Engineer: Which surface of the target does the binder cover?

Analyst: It covers the last strand of 7,8-dihydroneopterin aldolase from Membranihabitans, the loop leading into that strand, and the start of a nearby helix. All the structures and binding effects here come from computation rather than measurement.

Engineer: The target sequence is: MKSKIIIQGMHFKAHHGYYLEERKIGGQYSIDMEIEYDIQKAAQHDNLEDTINYEKIYAICKSEMAISQKLIETVGLNLVEKVRAEFPEVLHLILTIHKLNPPLDGLVDRASVRIEV

The starting minibinder, 67 residues long, is: MIRIEIILDFPDGQVILRADENNVSFESYIPIPEDIQEYLIRQFSVILEKAFGNPELLEEFKEKLKQ

The two are predicted to dock like this:
């Protein structure tokens, strides 16, 4: 039996970016995540604190967003790896990271990376 | 099975890059400026190495971008 956790609009100020000035100033980011998981496998946890939930997902996102990276793709791949490693009940994961107003000569309103595993 | 998209939202359109283990493609609703092309090549090369370990996809992407 499968269930989903859907989290949209997790906002962070974070210091990612390829250019040094970009990392110094920081930027506005949002993260969307859709997680499909096995309810029967999740219910086998003897401790409720070990079960996947939106608070734990948000905490993982907050931790990873606090670590400055040159590429948001790296942040995305690290997030996917960490969520799947911590919660083996995860069957399918769709992650989207949006960077608002990236420094691309003012021509781009938003740059996004979407990763599906 | 990892699928990755890079999406750039311009005021008047989008540029979307897609990759999996075997394929790369892109859609552009606007002409892609040269400095944006360089940005895409740089970003995508890291993804293709980290996620797929397939240098042939990077070369395919570079060829498609020049068209």
């Amino acid at each position: 039996m499968k269930s989903k956790i859907i989290i949209q609009g997790m906002h962070f100020k974070a210091h990612h970016g390829y250019y040094l000035e970009e990392r110094k100033i920081g930027g506005q980011y949002s993260i969307d995540m859709e997680i499909e998981y096995d309810i029967q496998k999740a219910a086998q946890h003897d401790n409720l604190e070990d079960t996947i939930n939106y608070e734990k997902i948000y905490a993982i996102c907050k931790s990873e967003m606090a670590i400055s990276q040159k590429l948001i793709e790296t942040v995305g791949l690290n997030l996917v790896e960490k969520v799947r490693a911590e919660f083996p009940e995860v069957l399918h994961l769709i992650l989207t990271i949006h960077k608002l107003n990236p420094p691309l000569d003012g021509l781009v309103d938003r740059a996004s990376v979407r990763i599906e595993v | 099975m990892i699928r990755i998209e890079i999406i750039l939202d311009f005021p008047d359109g989008q540029v979307i890059l897609r990759a999996d283990e075997n394929n790369v493609s892109f859609e552009s609703y606007i002409p892609i400026p040269e400095d944006i092309q360089e940005y895409l090549i740089r970003q995508f090369s890291v993804i293709l190495e980290k996620a797929f370990g397939n240098p042939e996809l990077l070369e395919e992407f570079k060829e498609k971008l020049k068209q």

What does K50Q, in the binder's helix, do?

Analyst: The design ranks about level with the start, which remains the incumbent. The start has no reliable docked position, so the contacts of Lys50 are unknown. The neutral glutamine only grazes the target's Thr74 and Leu77.

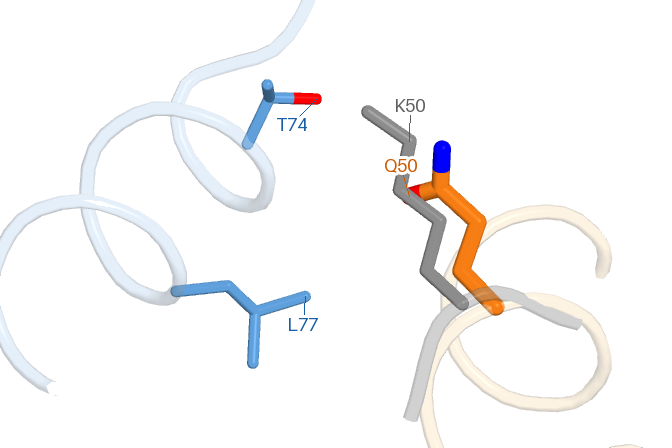
K50Q beside the target's Thr74 and Leu77, with the old side chain gray, the new one orange and target residues blue. Throughout, dashed lines are the polar contacts of just the one model drawn; the discussion ignores those that don't recur across predictions.

Engineer: What about I7R, in the binder's first strand?

Analyst: Predicted affinity is lower. Neither version docks convincingly, so contacts offer no explanation. Isoleucine's branched side chain suits a strand, and a long, charged arginine may support it less well.

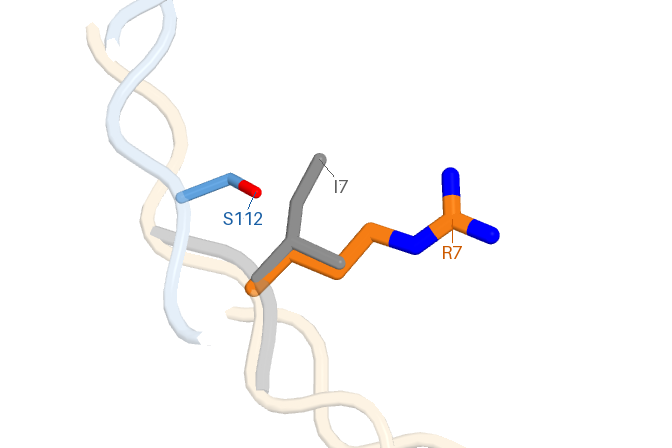
I7R with the target's Ser112.

Engineer: And Q43L, in the helix?

Analyst: It ranks lower, again with no dependable placement. Leucine cannot form the side-chain hydrogen bonds that glutamine can, which may be the cost.

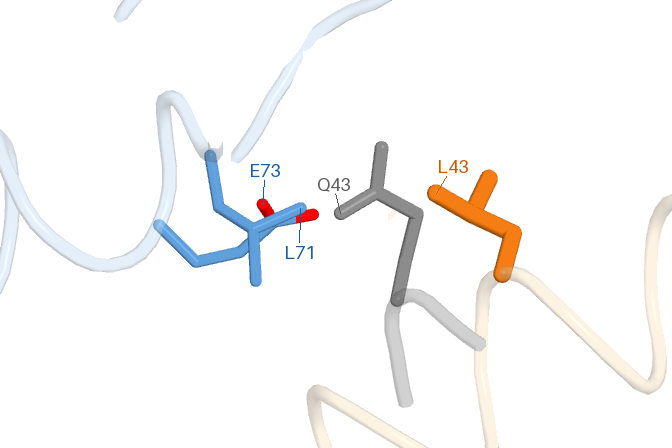
Q43L with the target's Leu71 and Glu73.

Engineer: How does E5N fare in the first strand?

Analyst: This design falls below the incumbent. The binding position is uncertain before and after, but asparagine removes a negative charge and is generally a poor strand former. Either could matter.

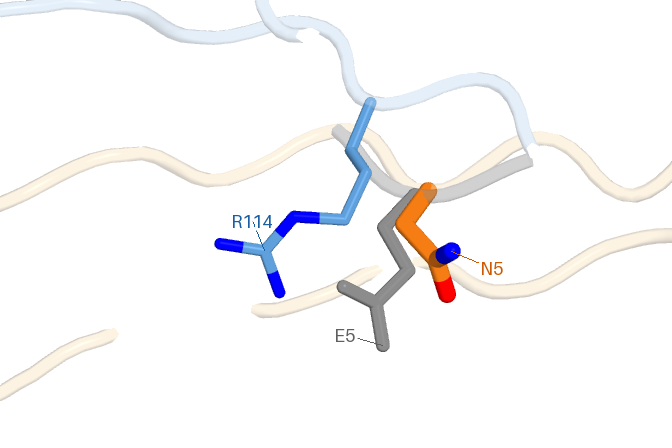
E5N with the target's Arg114.

Engineer: R42K keeps a positive charge in the helix. What happens?

Analyst: Predicted affinity drops. There are no trustworthy contacts to compare, though the result suggests that charge alone does not replace arginine's broad, flat guanidinium group.

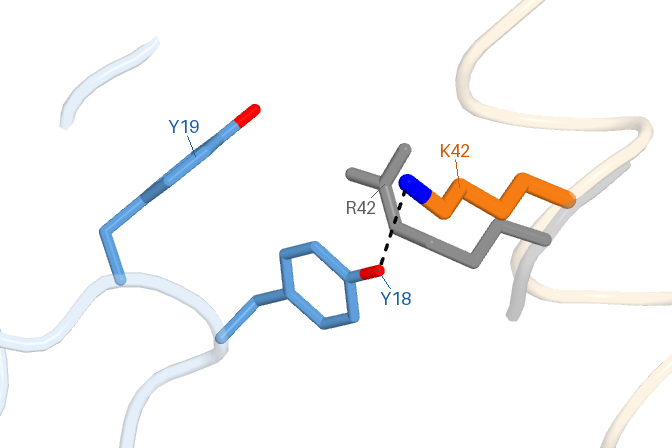
R42K with the target's Tyr18 and Tyr19.

Engineer: What does I7S give?

Analyst: A lower rank, with the binder still unsettled on the target. Serine is small where arginine is long, so excess size cannot explain both results.

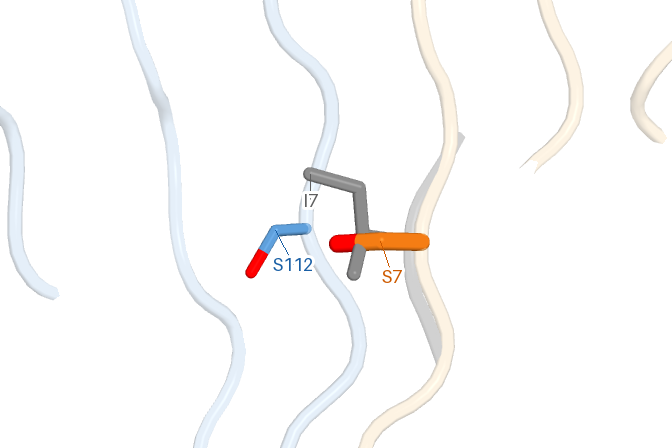
I7S with the target's Ser112.

Engineer: And a ring at that position, with I7H?

Analyst: That ranks lower too. No reliable contacts emerge, but histidine is another polar replacement that lacks isoleucine's branching next to the backbone.

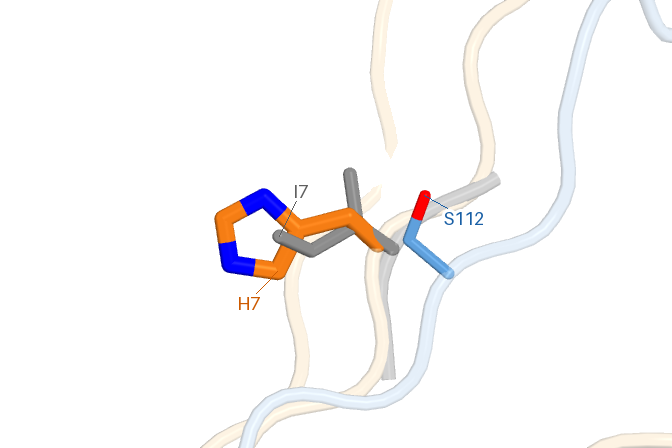
I7H with the target's Ser112.

Engineer: What comes of I47W, in the helix?

Analyst: Its predicted affinity is lower than the incumbent's. Both residues are hydrophobic, so the indole's bulk or shape may be the trouble, although neither design is placed firmly enough to show a clash.

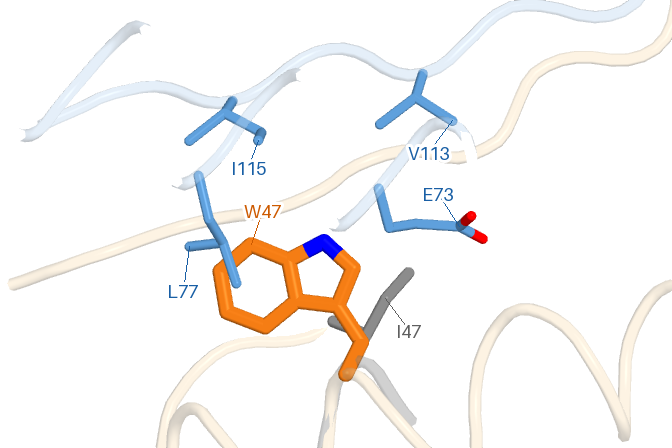
I47W with the target's Glu73, Leu77, Val113 and Ile115.

Engineer: How about tryptophan in the strand, with I7W?

Analyst: The design ranks lower, and its docking stays uncertain. A large hydrophobic residue now joins arginine, serine and histidine in falling short. My inference is that isoleucine's compact, strand-favoring shape matters here.

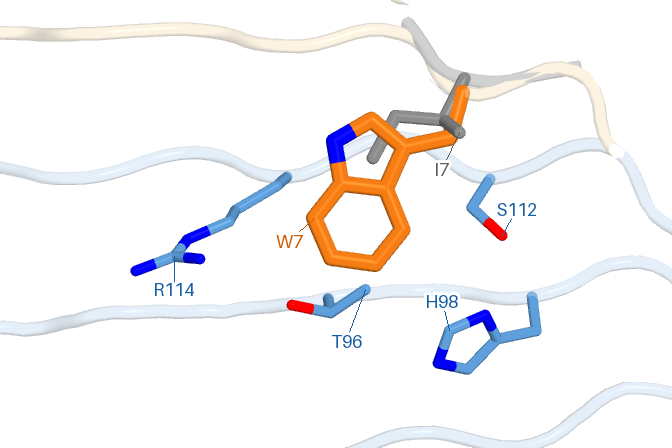
I7W with the target's Thr96, His98, Ser112 and Arg114.

Engineer: What does D35W do, early in the helix?

Analyst: Predicted affinity is essentially unchanged, so the start stays the incumbent. Asp35 has no dependable contacts to compare, while Trp35 lies against Leu104, Asp105 and Leu107 in the target's loop. An indole suits those leucines, but the contact brings no clear gain.

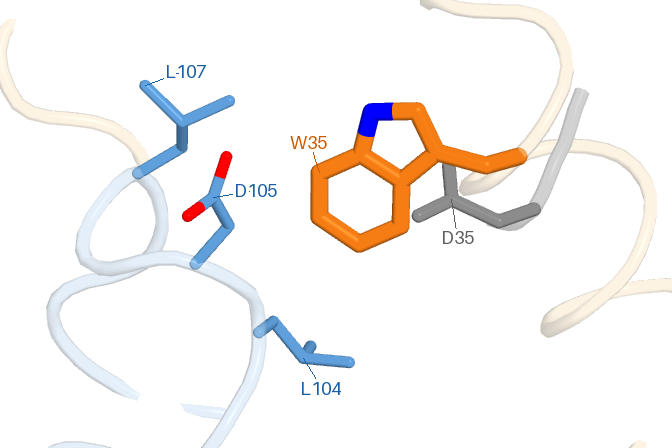
D35W with the target's Leu104, Asp105 and Leu107.

Engineer: And I2M, just ahead of the first strand?

Analyst: It ranks higher and becomes the incumbent. Where the Ile2 design has no settled position, Met2 rests on Ile115 and Val117 at the end of the target's last strand. Its longer, flexible side chain may reach that hydrophobic pair more easily.

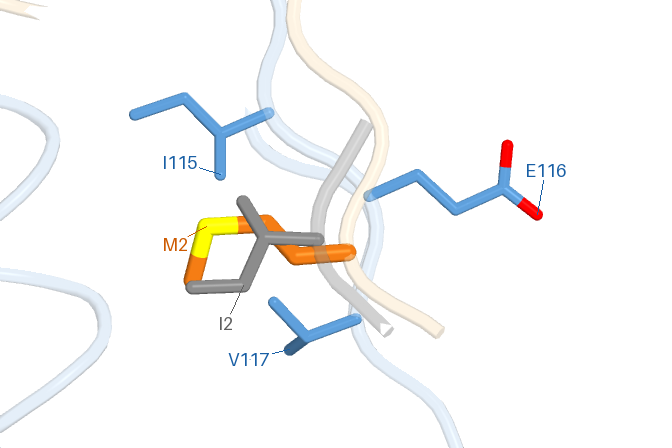
I2M with the target's Ile115, Glu116 and Val117.

Engineer: With Met2 in place, what does D35E do?

Analyst: Predicted affinity is far higher, and the change is carried forward. Asp35 sits close to the target's Asp105, an unfavorable pairing of like charges. Glu35 is still near that charge, but it also packs against Leu104, and the binder's Ala51 gains contact with the target's Leu77. The extra methylene probably helps the helix settle, since glutamate also favors helices more than aspartate does.

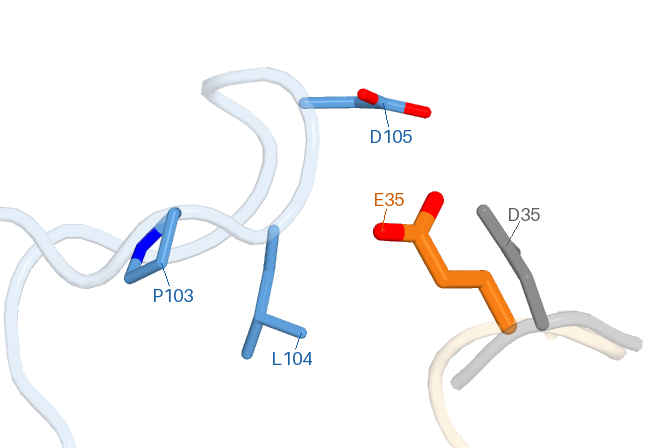
D35E with the target's Pro103, Leu104 and Asp105.

Engineer: What happens when Q43H is added?

Analyst: The design ranks far higher and takes over as incumbent. Like glutamine, His43 packs against the target's Leu71 and Glu73 and hydrogen-bonds to Glu73. The new contacts are farther along the binder's helix, where Ile47 meets the target's Leu77 and Lys50 meets its Thr74. The rigid ring may seat the helix better while keeping a hydrogen bond that leucine could not make.

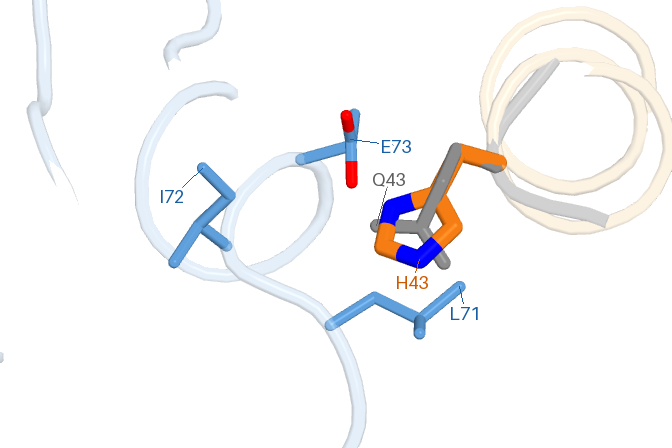
Q43H with the target's Leu71, Ile72 and Glu73.

Engineer: How does I47N compare with that design?

Analyst: Its predicted affinity is much lower. Ile47 touches both Glu73 and Leu77 on the target, whereas Asn47 keeps only Glu73, and the binder's Lys50 loses Thr74. A polar amide is a poor partner for leucine. Taken with the tryptophan result, this suggests a need for a medium-sized hydrophobic side chain.

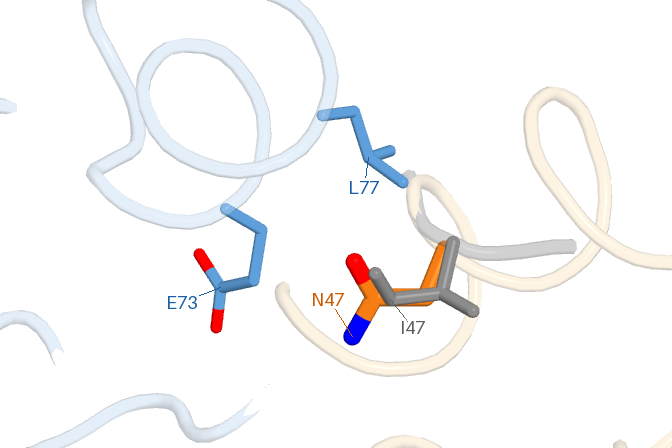
I47N with the target's Glu73 and Leu77.

Engineer: What about L8Y, in the first strand?

Analyst: It ranks far below the incumbent. Leu8 packs against the target's Val108 and Ala111. Tyr8 keeps both and adds Leu104, and the binder's Ile6 picks up Glu73. However, the binder's helix gives up contacts along its length: Glu35 loses the target's Leu104, Arg42 loses Tyr18, and Ile47 loses Leu77. The larger ring may be wedging the helix out of place.

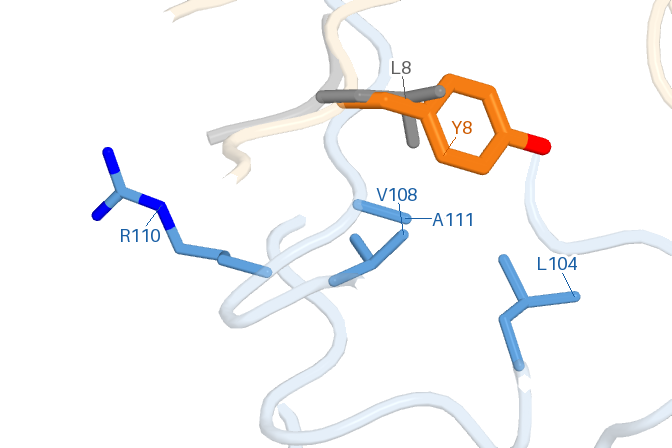
L8Y with the target's Leu104, Val108, Arg110 and Ala111.

Engineer: And I36G, in the helix?

Analyst: Predicted affinity goes down. Ile36 leans on the target's Leu104, while glycine holds no lasting contact. The binder's Ile7 gains packing with the target's Ser112, but its Ile47 loses Leu77. Removing the side chain probably costs both hydrophobic contact and helix stability.

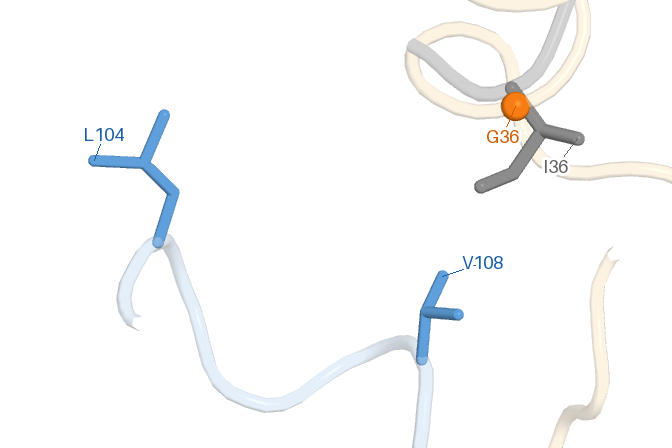
I36G with the target's Leu104 and Val108.

Engineer: Which design comes out best overall?

Analyst: The one carrying I2M, D35E and Q43H. It ranks far higher than the start, and its interface is predicted with confidence. Its sequence is: MMRIEIILDFPDGQVILRADENNVSFESYIPIPEEIQEYLIRHFSVILEKAFGNPELLEEFKEKLKQ

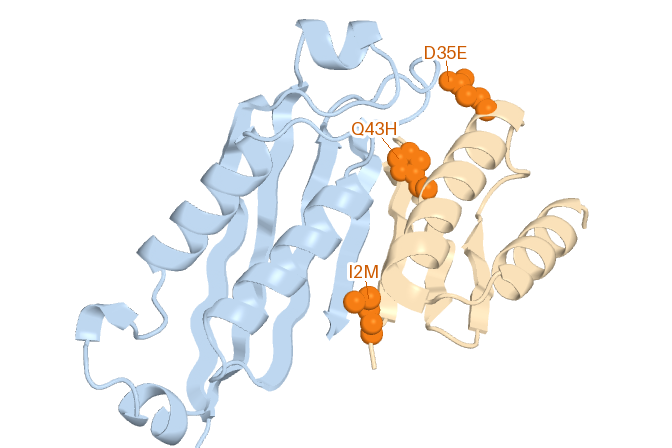
The whole final complex, with the target pale blue, the binder pale orange and the side chains that differ from the start as orange spheres.

Engineer: So what does this target want from a binder?

Analyst: The predictions favor a strand that pairs with the target's last strand. The binder's Arg3, Glu5, Ile7 and Asp9 make backbone hydrogen bonds with the target's Glu116, Arg114, Ser112 and Asp109/Arg110, respectively. Complementary charges add salt bridges, from Arg3 to Glu116, Glu5 to Arg114 and Asp9 to Arg110. Hydrophobic side chains complete this edge, with the binder's Met2 on Leu77, Ile115 and Val117, Ile4 on Ile115, Leu8 on Val108 and Ala111, and Phe10 on Leu107 and Val108.

Alongside it, they favor a helix whose Glu35, Ile36 and Tyr39 cover the target's Leu104 and whose Arg42 rests on Tyr18. Binder position 43 does best with histidine, which both packs and hydrogen-bonds at the target's Glu73. The binder's Val46 covers Leu71, and its Ile47, Lys50 and Ala51 gather around Leu77.

On the binder, the predictions argue against replacing Ile7, Glu5 or Arg42 with the residues tried, and against tyrosine at 8, glycine at 36, leucine at 43, or a bulky or polar residue at 47. They favor side chains sized to let the strand and helix sit on the target together.